We start with a 115-residue nanobody lying against a mostly helical face of ClpS, the ATP-dependent Clp protease adapter protein from Moraxellaceae. Every structure and outcome here is computed, and none has been tested at the bench.

Here is the target: MTNTKMHFLPTFKILPMLPCCHLDNDNEQDTDLLLAPELKTEEPQYFAVVLYNDDYTPMGFVVEVLMDCFQMPMVKALEVMLAVHREGRGVAGVYSRDIAETKSWAVNTAARKAGYPLLALVEPC

And here is the starting nanobody: QVQLQESGGGLVQPGGSLRLSCAASGSLSSFHLMGWYRQPPGKQREWVATIMEGNFIFYADSVKGRFAISRDNAKNTVYLQMNDLKPEDTAVYYCNAATEDGESWGQGTQVTVSS

In silico complex, binder last:
């Protein structure tokens, strides 16, 4: 029973409740039939850095990386950390592609250096 | 459902010290963090300090070096030691706890720093 409270949906990769972006939510059904060659003119301008829950990363470490890597105020960092814990995922921020990738890399690098499996992914908005 | 009871508030002179306590009672299956917020007169509630499992402790800039949060796990009680108190610290202080089931708040305890 060590991790069942947080593992109801550990491998849930479908994003039905997209965060603040929802770029793919409203256009997801029609992207493949009409404008596949035209996607270059509608590329996502913004990307979410999303943290995913696991059973081994301390909640305090998650708060620390949110504050350090995303310059997040403490109250917001607590909210996002709790969302990661309770909902399985939480959005740390929305940025341009380059910035989102840099921040995701920074989080993942810090986590592995500290010995934790915390995962940050970059997802289109 | 977690119930929180604050105690230790009162009137104190500037430069003095006070220790607040927050005891958690009721059905507590797990809790991940406890902390203190305060509401100064005429202002919105603001965060003061948080303590989490694994010795993770965080303070608002306005209280760093003067306040110390601690926890007695055997009693499910969190303390806020407030030193070098200033009139600006006058507020109703609220305890907060987050568990697997949600968040709970205490009813608050008044701290008044005045001559």
């Amino acid at each position: 029973m060590t991790n069942t409270k947080m593992h109801f949906l550990p491998t849930f990769k479908i994003l039905p409740m997209l965060p603040c972006c929802h770029l793919d939510n409203d256009n997801e059904q029609d992207t493949d039939l009409l404008l596949a060659p035209e996607l270059k003119t509608e590329e996502p301008q913004y990307f979410a850095v999303v943290l995913y829950n696991d059973d081994y990363t301390p909640m305090g470490f998650v708060v620390e990386v949110l504050m350090d890597c995303f310059q997040m105020p403490m109250v917001k960092a607590l909210e996002v950390m709790l969302a990661v814990h309770r909902e399985g995922r939480g959005v740390a921020g929305v940025y341009s592609r380059d910035i989102a990738e840099t921040k995701s890399w920074a989080v993942n690098t810090a986590a592995r250096k500290a010995g934790y499996p915390l995962l940050a992914l970059v997802e289109p908005c | 459902q977690v119930q929180l009871q604050e105690s230790g508030g009162g009137l104190v002179q500037p430069g003095g010290s006070l220790r607040l306590s927050c005891a958690a009672s009721g059905s507590l299956s797990s809790f991940h963090l406890m902390g203190w917020y305060r509401q100064p007169p005429g202002k919105q509630r603001e965060w003061v300090a948080t303590i989490m499992e694994g010795n993770f402790i965080f303070y608002a800039d306005s209280v760093k070096g003067r306040f110390a949060i601690s926890r007695d796990n055997a009693k499910n009680t969190v303390y806020l030691q407030m030193n070098d108190l200033k009139p600006e610290d006058t507020a109703v202080y609220y305890c907060n706890a987050a568990t697997e089931d949600g968040e709970s708040w205490g009813q608050g305890t008044q701290v008044t720093v005045s001559s």

Residues are numbered straight along each chain, without an antibody scheme. In the binder's CDR2, M52 rests on target M59 and V63, F56 covers target P58, G60, F61 and E64, and F58 lies across target V63, E64, M67 and M74. Binder T50 and the framework residue W47 also meet target M74, while H32 in CDR1 touches target M59. CDR3 supplies the polar contacts, reaching target H85 and R86. This design is the current lead, and each variant is built on and compared with whichever design holds that place.

We begin with M52G in CDR2, and computed binding goes down sharply. The methionine lies against target M59 and V63, one greasy side chain against others. Glycine has nothing to put there, which probably leaves a hollow in the interface. The variant cannot be placed reliably on the target, so M52 stays.

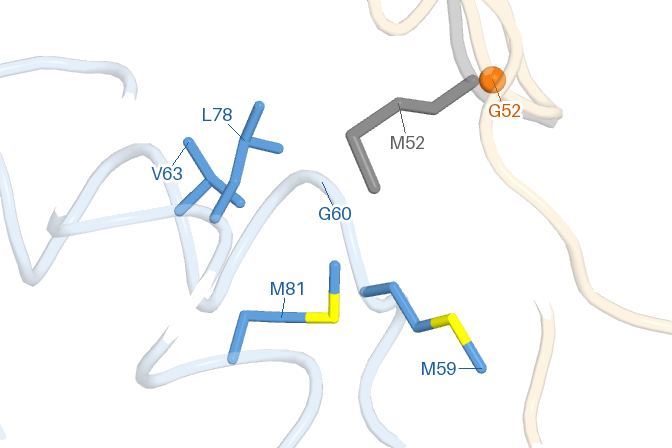
M52G is laid onto the earlier pose, with the old side chain gray, the new residue orange and target M59, G60, V63, L78 and M81 blue. The close-ups each come from a single predicted structure, whose polar contacts are dashed; the text counts only contacts that most of the models share.

F56T, in the same loop, scores far below the current lead. The phenylalanine ring spreads over target P58, G60, F61 and E64, where the glycine leaves room to approach the helix backbone. Short, branched threonine may fit that surface poorly, though there is no dependable pose to inspect.

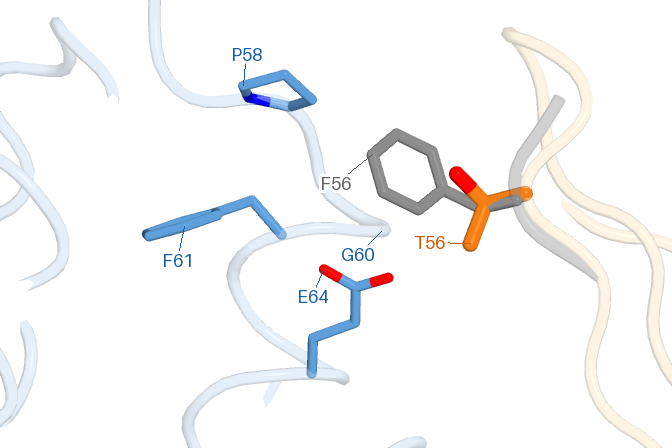
F56T is overlaid on the earlier pose beside target P58, G60, F61 and E64.

Pair T50V in CDR2 with E100R in CDR3, and computed binding drops steeply. In the current lead, binder T50 touches target M74 and binder E100 hydrogen-bonds to target H85. The variant removes a hydroxyl, reverses a charge near target R86, and finds no convincing pose. Repulsion between arginines is plausible, but we cannot separate the swaps.

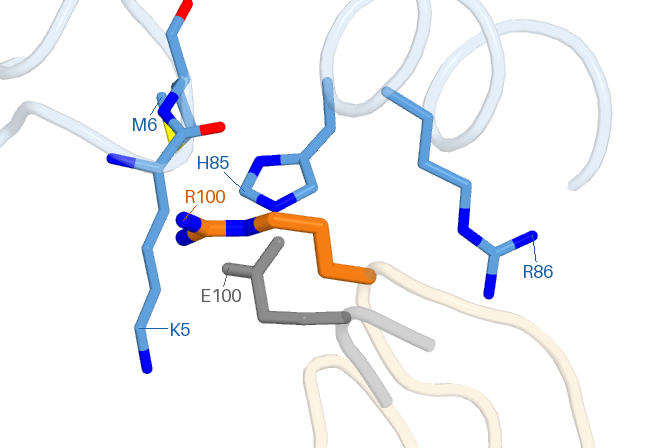
E100R is placed on the earlier pose with target K5, M6, H85 and R86.

Next come F56H and F58Q, which together score far below the current lead. The two phenylalanines cover target residues running from P58 to M67, along with M74. Both replacements are more polar, and the binder's placement becomes uncertain. Giving up so much nonpolar surface at once may be the cause.

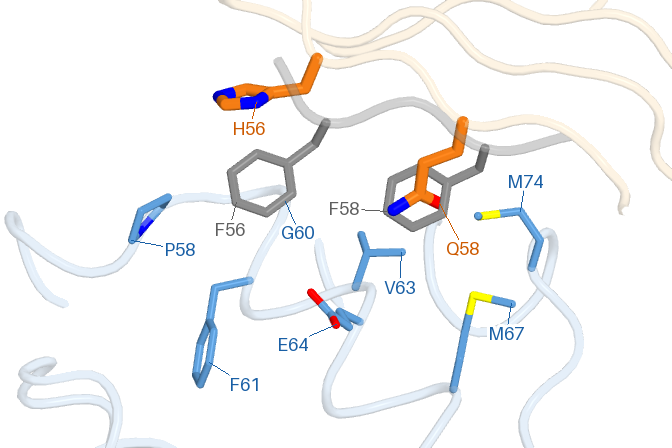
F56H and F58Q appear with target P58, G60, F61, V63, E64, M67 and M74.

With E100N alone, computed binding is essentially unchanged. Asparagine keeps the hydrogen bond to target H85, though it no longer rests against that residue as glutamate does. This suggests that the negative charge is dispensable here, at least in this design. With nothing gained, we keep E100.

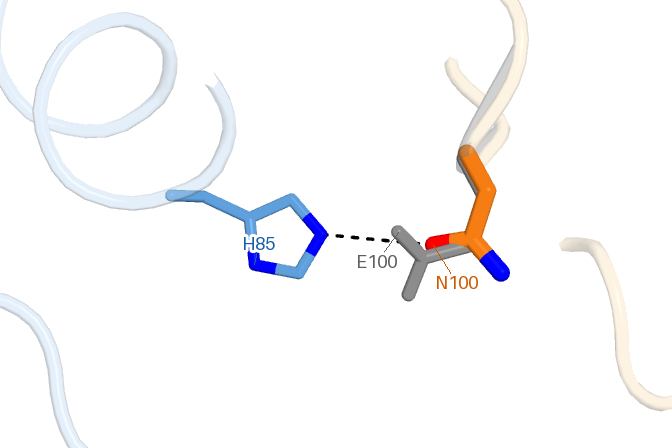
E100N is shown by target H85, with the old binder laid onto the new pose.

Now take F56Y in CDR2 with A98E in CDR3: computed binding goes up. Tyrosine covers the same target residues as phenylalanine, P58, G60, F61 and E64. Where alanine meets only target L82, glutamate also reaches target R86 and forms a salt bridge with it. The binder shifts, and its E100 stops leaning on target H85 but keeps the hydrogen bond. The new charge pair is an attractive explanation, although neither swap is tested alone. Both go forward in the current lead.

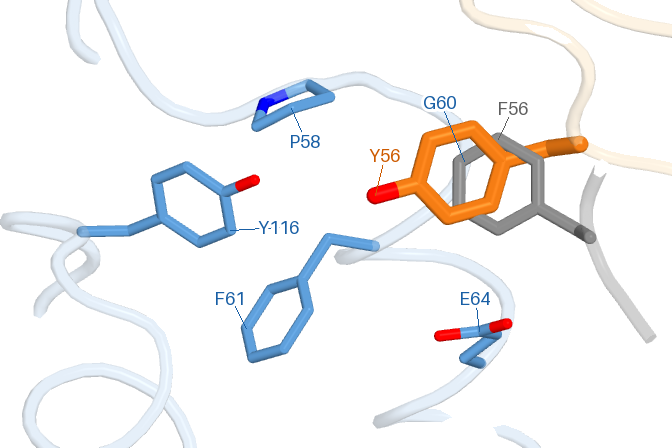
F56Y is seen among target P58, G60, F61, E64 and Y116.

The variant carrying T99S and G102L, both in CDR3, scores far below the current lead. Serine preserves threonine's backbone hydrogen bond to target R86. Binder G102 only grazes that arginine, and leucine finds no lasting contact. As the binder moves, its E98 leaves target L82, while its E100 gains contacts with target H85 and R86. Perhaps the loop needs glycine's flexibility, but the contacts do not explain so large a loss.

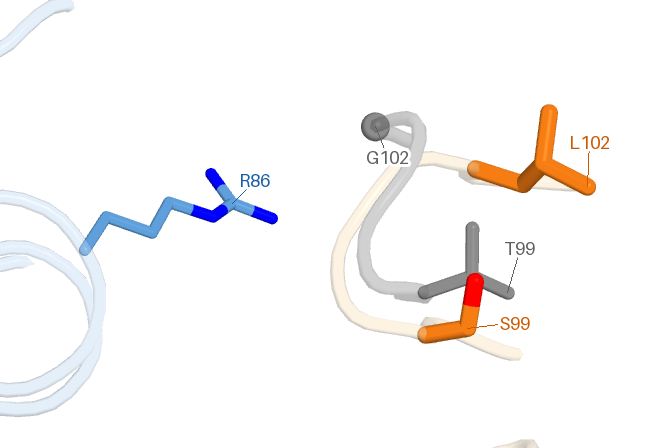
T99S and G102L are drawn with target R86.

When L33V in CDR1 joins Y56R in CDR2, computed binding falls a long way. Binder L33 just brushes target L78 and M81, whereas Y56 lies over the patch around target G60. Arginine might seem a good partner for nearby target E64, yet no trustworthy pose emerges. A long, charged chain may suit that patch badly, and the smaller valine could also contribute.

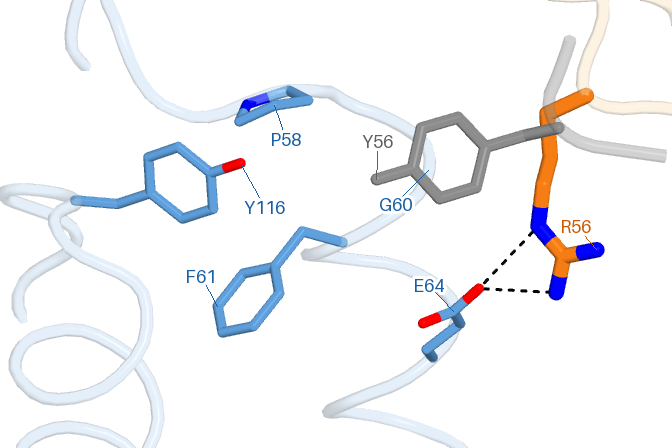
Y56R is shown with target P58, G60, F61, E64 and Y116.

Back in CDR3, E98I with E100H scores below the current lead. Isoleucine still touches target L82 but cannot make glutamate's salt bridge to target R86. Histidine loses the hydrogen bond to target H85 and holds no steady contact in its place. Either loss could matter, and together they suggest that this end of the site rewards polar partners.

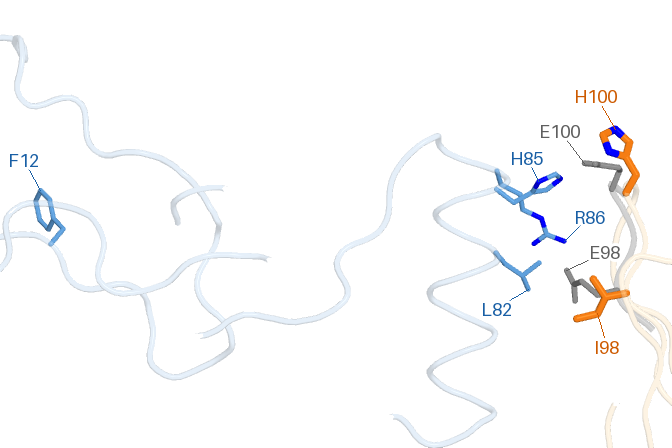
E98I and E100H appear alongside target F12, L82, H85 and R86.

H32L in CDR1 and M52F in CDR2 together send computed binding up. Leucine keeps histidine's contact with target M59 and lets go of target H85. Phenylalanine retains methionine's contacts with target M59, G60 and V63, and extends to target L78 and M81. The pose adjusts, with binder E100 settling against target H85 and binder Y56 leaving target E64. The ring plausibly fills this hydrophobic patch more completely, but the gain belongs to the pair, and both enter the current lead.

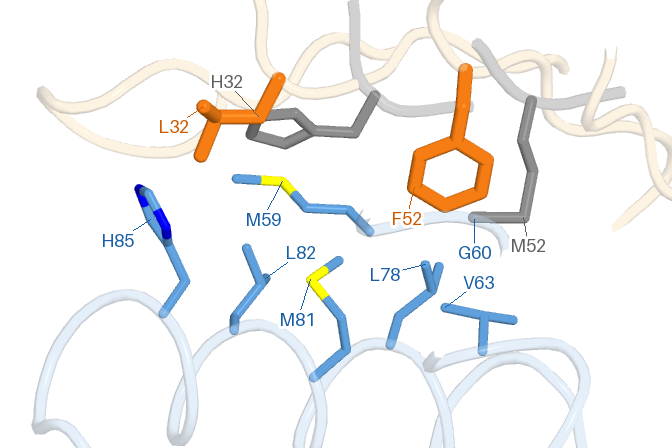
H32L and M52F are shown among target M59, G60, V63, L78, M81, L82 and H85.

With F52L and F58Y in CDR2, computed binding goes down heavily. Leucine only skims target M59, G60, V63 and L78, where the ring sits snugly. Tyrosine adds hydrogen bonds to target E64 and the backbone of target G60. The binder moves, its L32 gaining target L82 and its T50 losing target M74. Notice that new hydrogen bonds do not guarantee improvement: looser packing may outweigh them, or the hydroxyl may itself push the binder out of place.

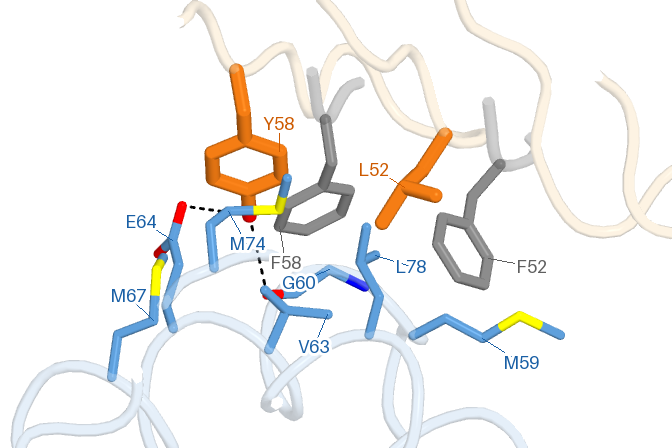
F52L and F58Y are drawn with target M59, G60, V63, E64, M67, M74 and L78.

F58N combined with E100D scores below the current lead. Phenylalanine contacts target G60, V63, E64, M67 and M74, while asparagine, in a shifted pose, scarcely reaches V63, E64 and M74. Aspartate keeps glutamate's charge but is a carbon shorter, and the hydrogen bond to target H85 disappears. Either loosened contact could account for the decline.

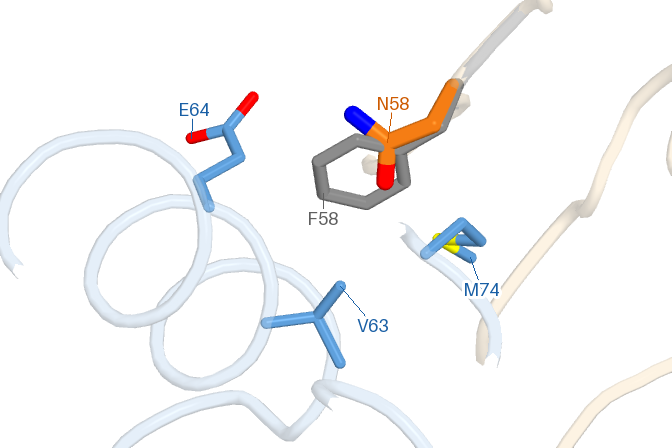
F58N appears by target V63, E64 and M74, with the old binder laid onto the new pose.

T99S by itself scores about level with the current lead, so threonine stays. Both residues make a backbone hydrogen bond to target R86, and the methyl group seems to matter little. That points to G102L as the likelier problem in the earlier pairing, although the surrounding design has changed since then.

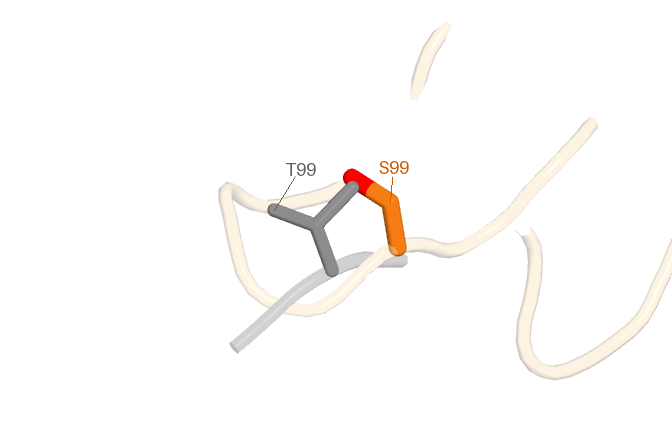
T99S is shown with no target residue close enough to be drawn.

For L32N with E100L, computed binding goes down markedly. Leucine at binder position 32 rests on target M59, which polar asparagine hardly touches. At binder position 100, leucine still lies against target H85 but cannot hydrogen-bond to it, and the pose shifts. Each swap plausibly mismatches its surroundings, putting an amide by a greasy residue and a hydrocarbon by a polar one.

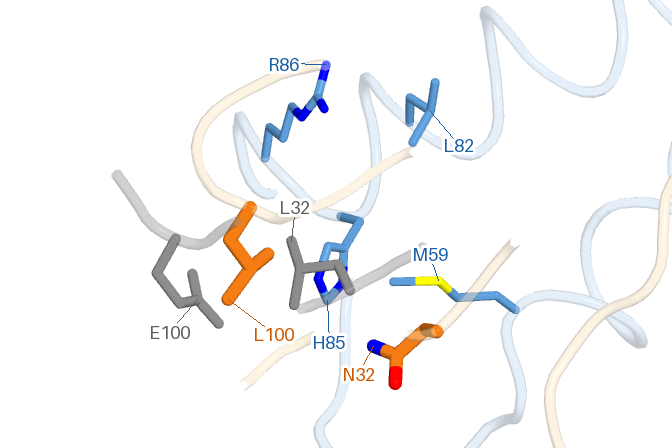
L32N and E100L are seen with target M59, L82, H85 and R86.

The variant with L33S and F52R scores far below the current lead. Binder F52 sits among target M59, G60, V63, L78 and M81, with binder L33 at the edge of that patch. Arginine would bring a charge into these nonpolar surroundings, which is probably costly, and serine removes more hydrophobic surface. No reliable pose remains to check this against.

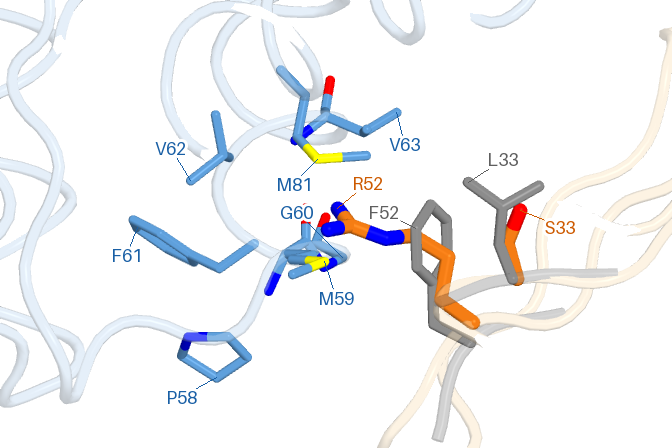
L33S and F52R are laid onto the earlier pose near target P58 through V63 and M81.

Put L33I together with Y56N, and computed binding holds about steady. Isoleucine, like leucine, makes only glancing contact. Asparagine keeps target G60 but gives up the tyrosine's contacts with target P58 and F61. The binder resettles, its F31 now meeting target M59 and L82, while its L32 loses M59 and its F52 loses M81. The new contacts may offset the losses, so a ring at binder position 56 is apparently not essential. Neither swap is kept.

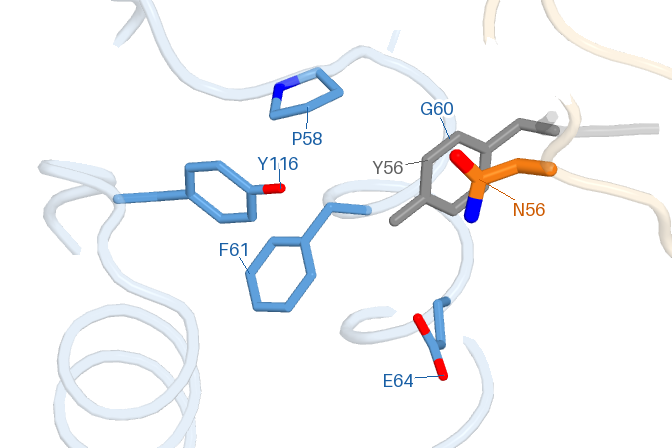
Y56N is drawn beside target P58, G60, F61, E64 and Y116.

F58L, a single swap in CDR2, scores above the current lead and takes its place. Leucine holds on to target V63 and E64 while giving up target G60, M67 and M74. In the shifted pose, binder Y56 gains a hydrogen bond to target E64, and binder E100 a salt bridge with target R86. Meanwhile binder F52 loses target M81, and E100 no longer presses against target H85. The smaller, still nonpolar side chain may let the binder sit where those polar bonds can form.

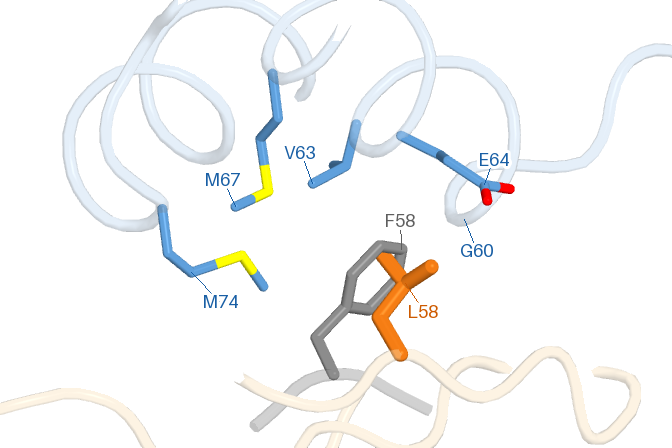
F58L is shown with target G60, V63, E64, M67 and M74.

With Y56T and G102A, computed binding goes down. Threonine touches only target G60, losing the tyrosine's cover of target P58 and F61 and its hydrogen bond to target E64. Alanine loses glycine's faint contact with target R86, though binder E100 gains a backbone hydrogen bond there. The result echoes F56T, but the alanine may share the blame, and we keep neither.

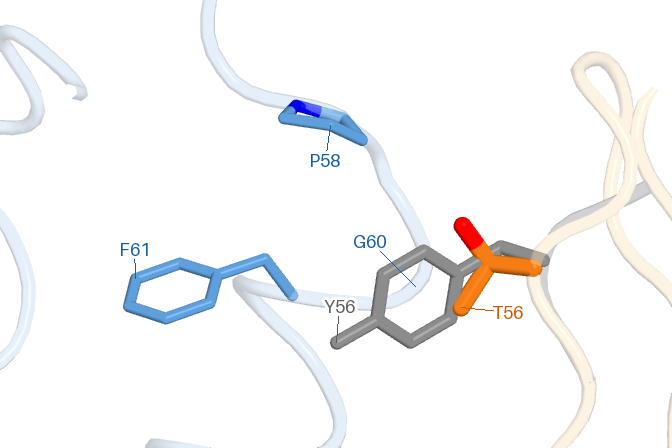
Y56T appears by target P58, G60 and F61, with the old binder laid onto the new pose.

So the best design carries H32L, M52F, F56Y, F58L and A98E. It scores far above the start, and its interface is predicted with confidence.

Here is its sequence: QVQLQESGGGLVQPGGSLRLSCAASGSLSSFLLMGWYRQPPGKQREWVATIFEGNYILYADSVKGRFAISRDNAKNTVYLQMNDLKPEDTAVYYCNAETEDGESWGQGTQVTVSS

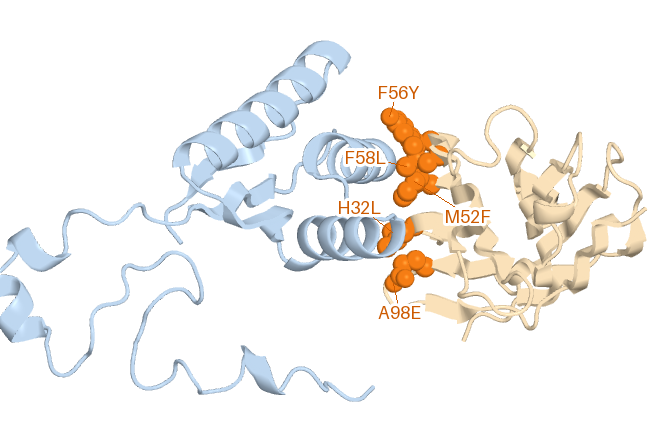
The whole final complex shows the target in pale blue, the binder in pale orange and the side chains that differ from the start as orange spheres.

What, then, does this target want? The predictions favor a hydrophobic center, with phenylalanine at binder position 52 against target M59, G60, V63 and L78. Around it, binder L32 meets target M59, and binder W47 and T50 meet target M74. At binder position 58 they prefer leucine to phenylalanine, so more contact is not always better. At position 56, tyrosine both covers the patch around target G60 and hydrogen-bonds to target E64, although asparagine is tolerated alongside L33I.

In CDR3, the predictions favor polar partners for target H85 and R86: glutamate at binder position 98 for the salt bridge, and at 100 a side chain that keeps the hydrogen bond to H85. Position 99 works through a backbone hydrogen bond and accepts threonine or serine.

They argue against glycine at binder position 52 and threonine at 56. With less certainty, because these swaps come in pairs, they also argue against leucine at 52, arginine at 52, 56 or 100, asparagine at 32, polar groups at 58, and replacing the glycine at 102.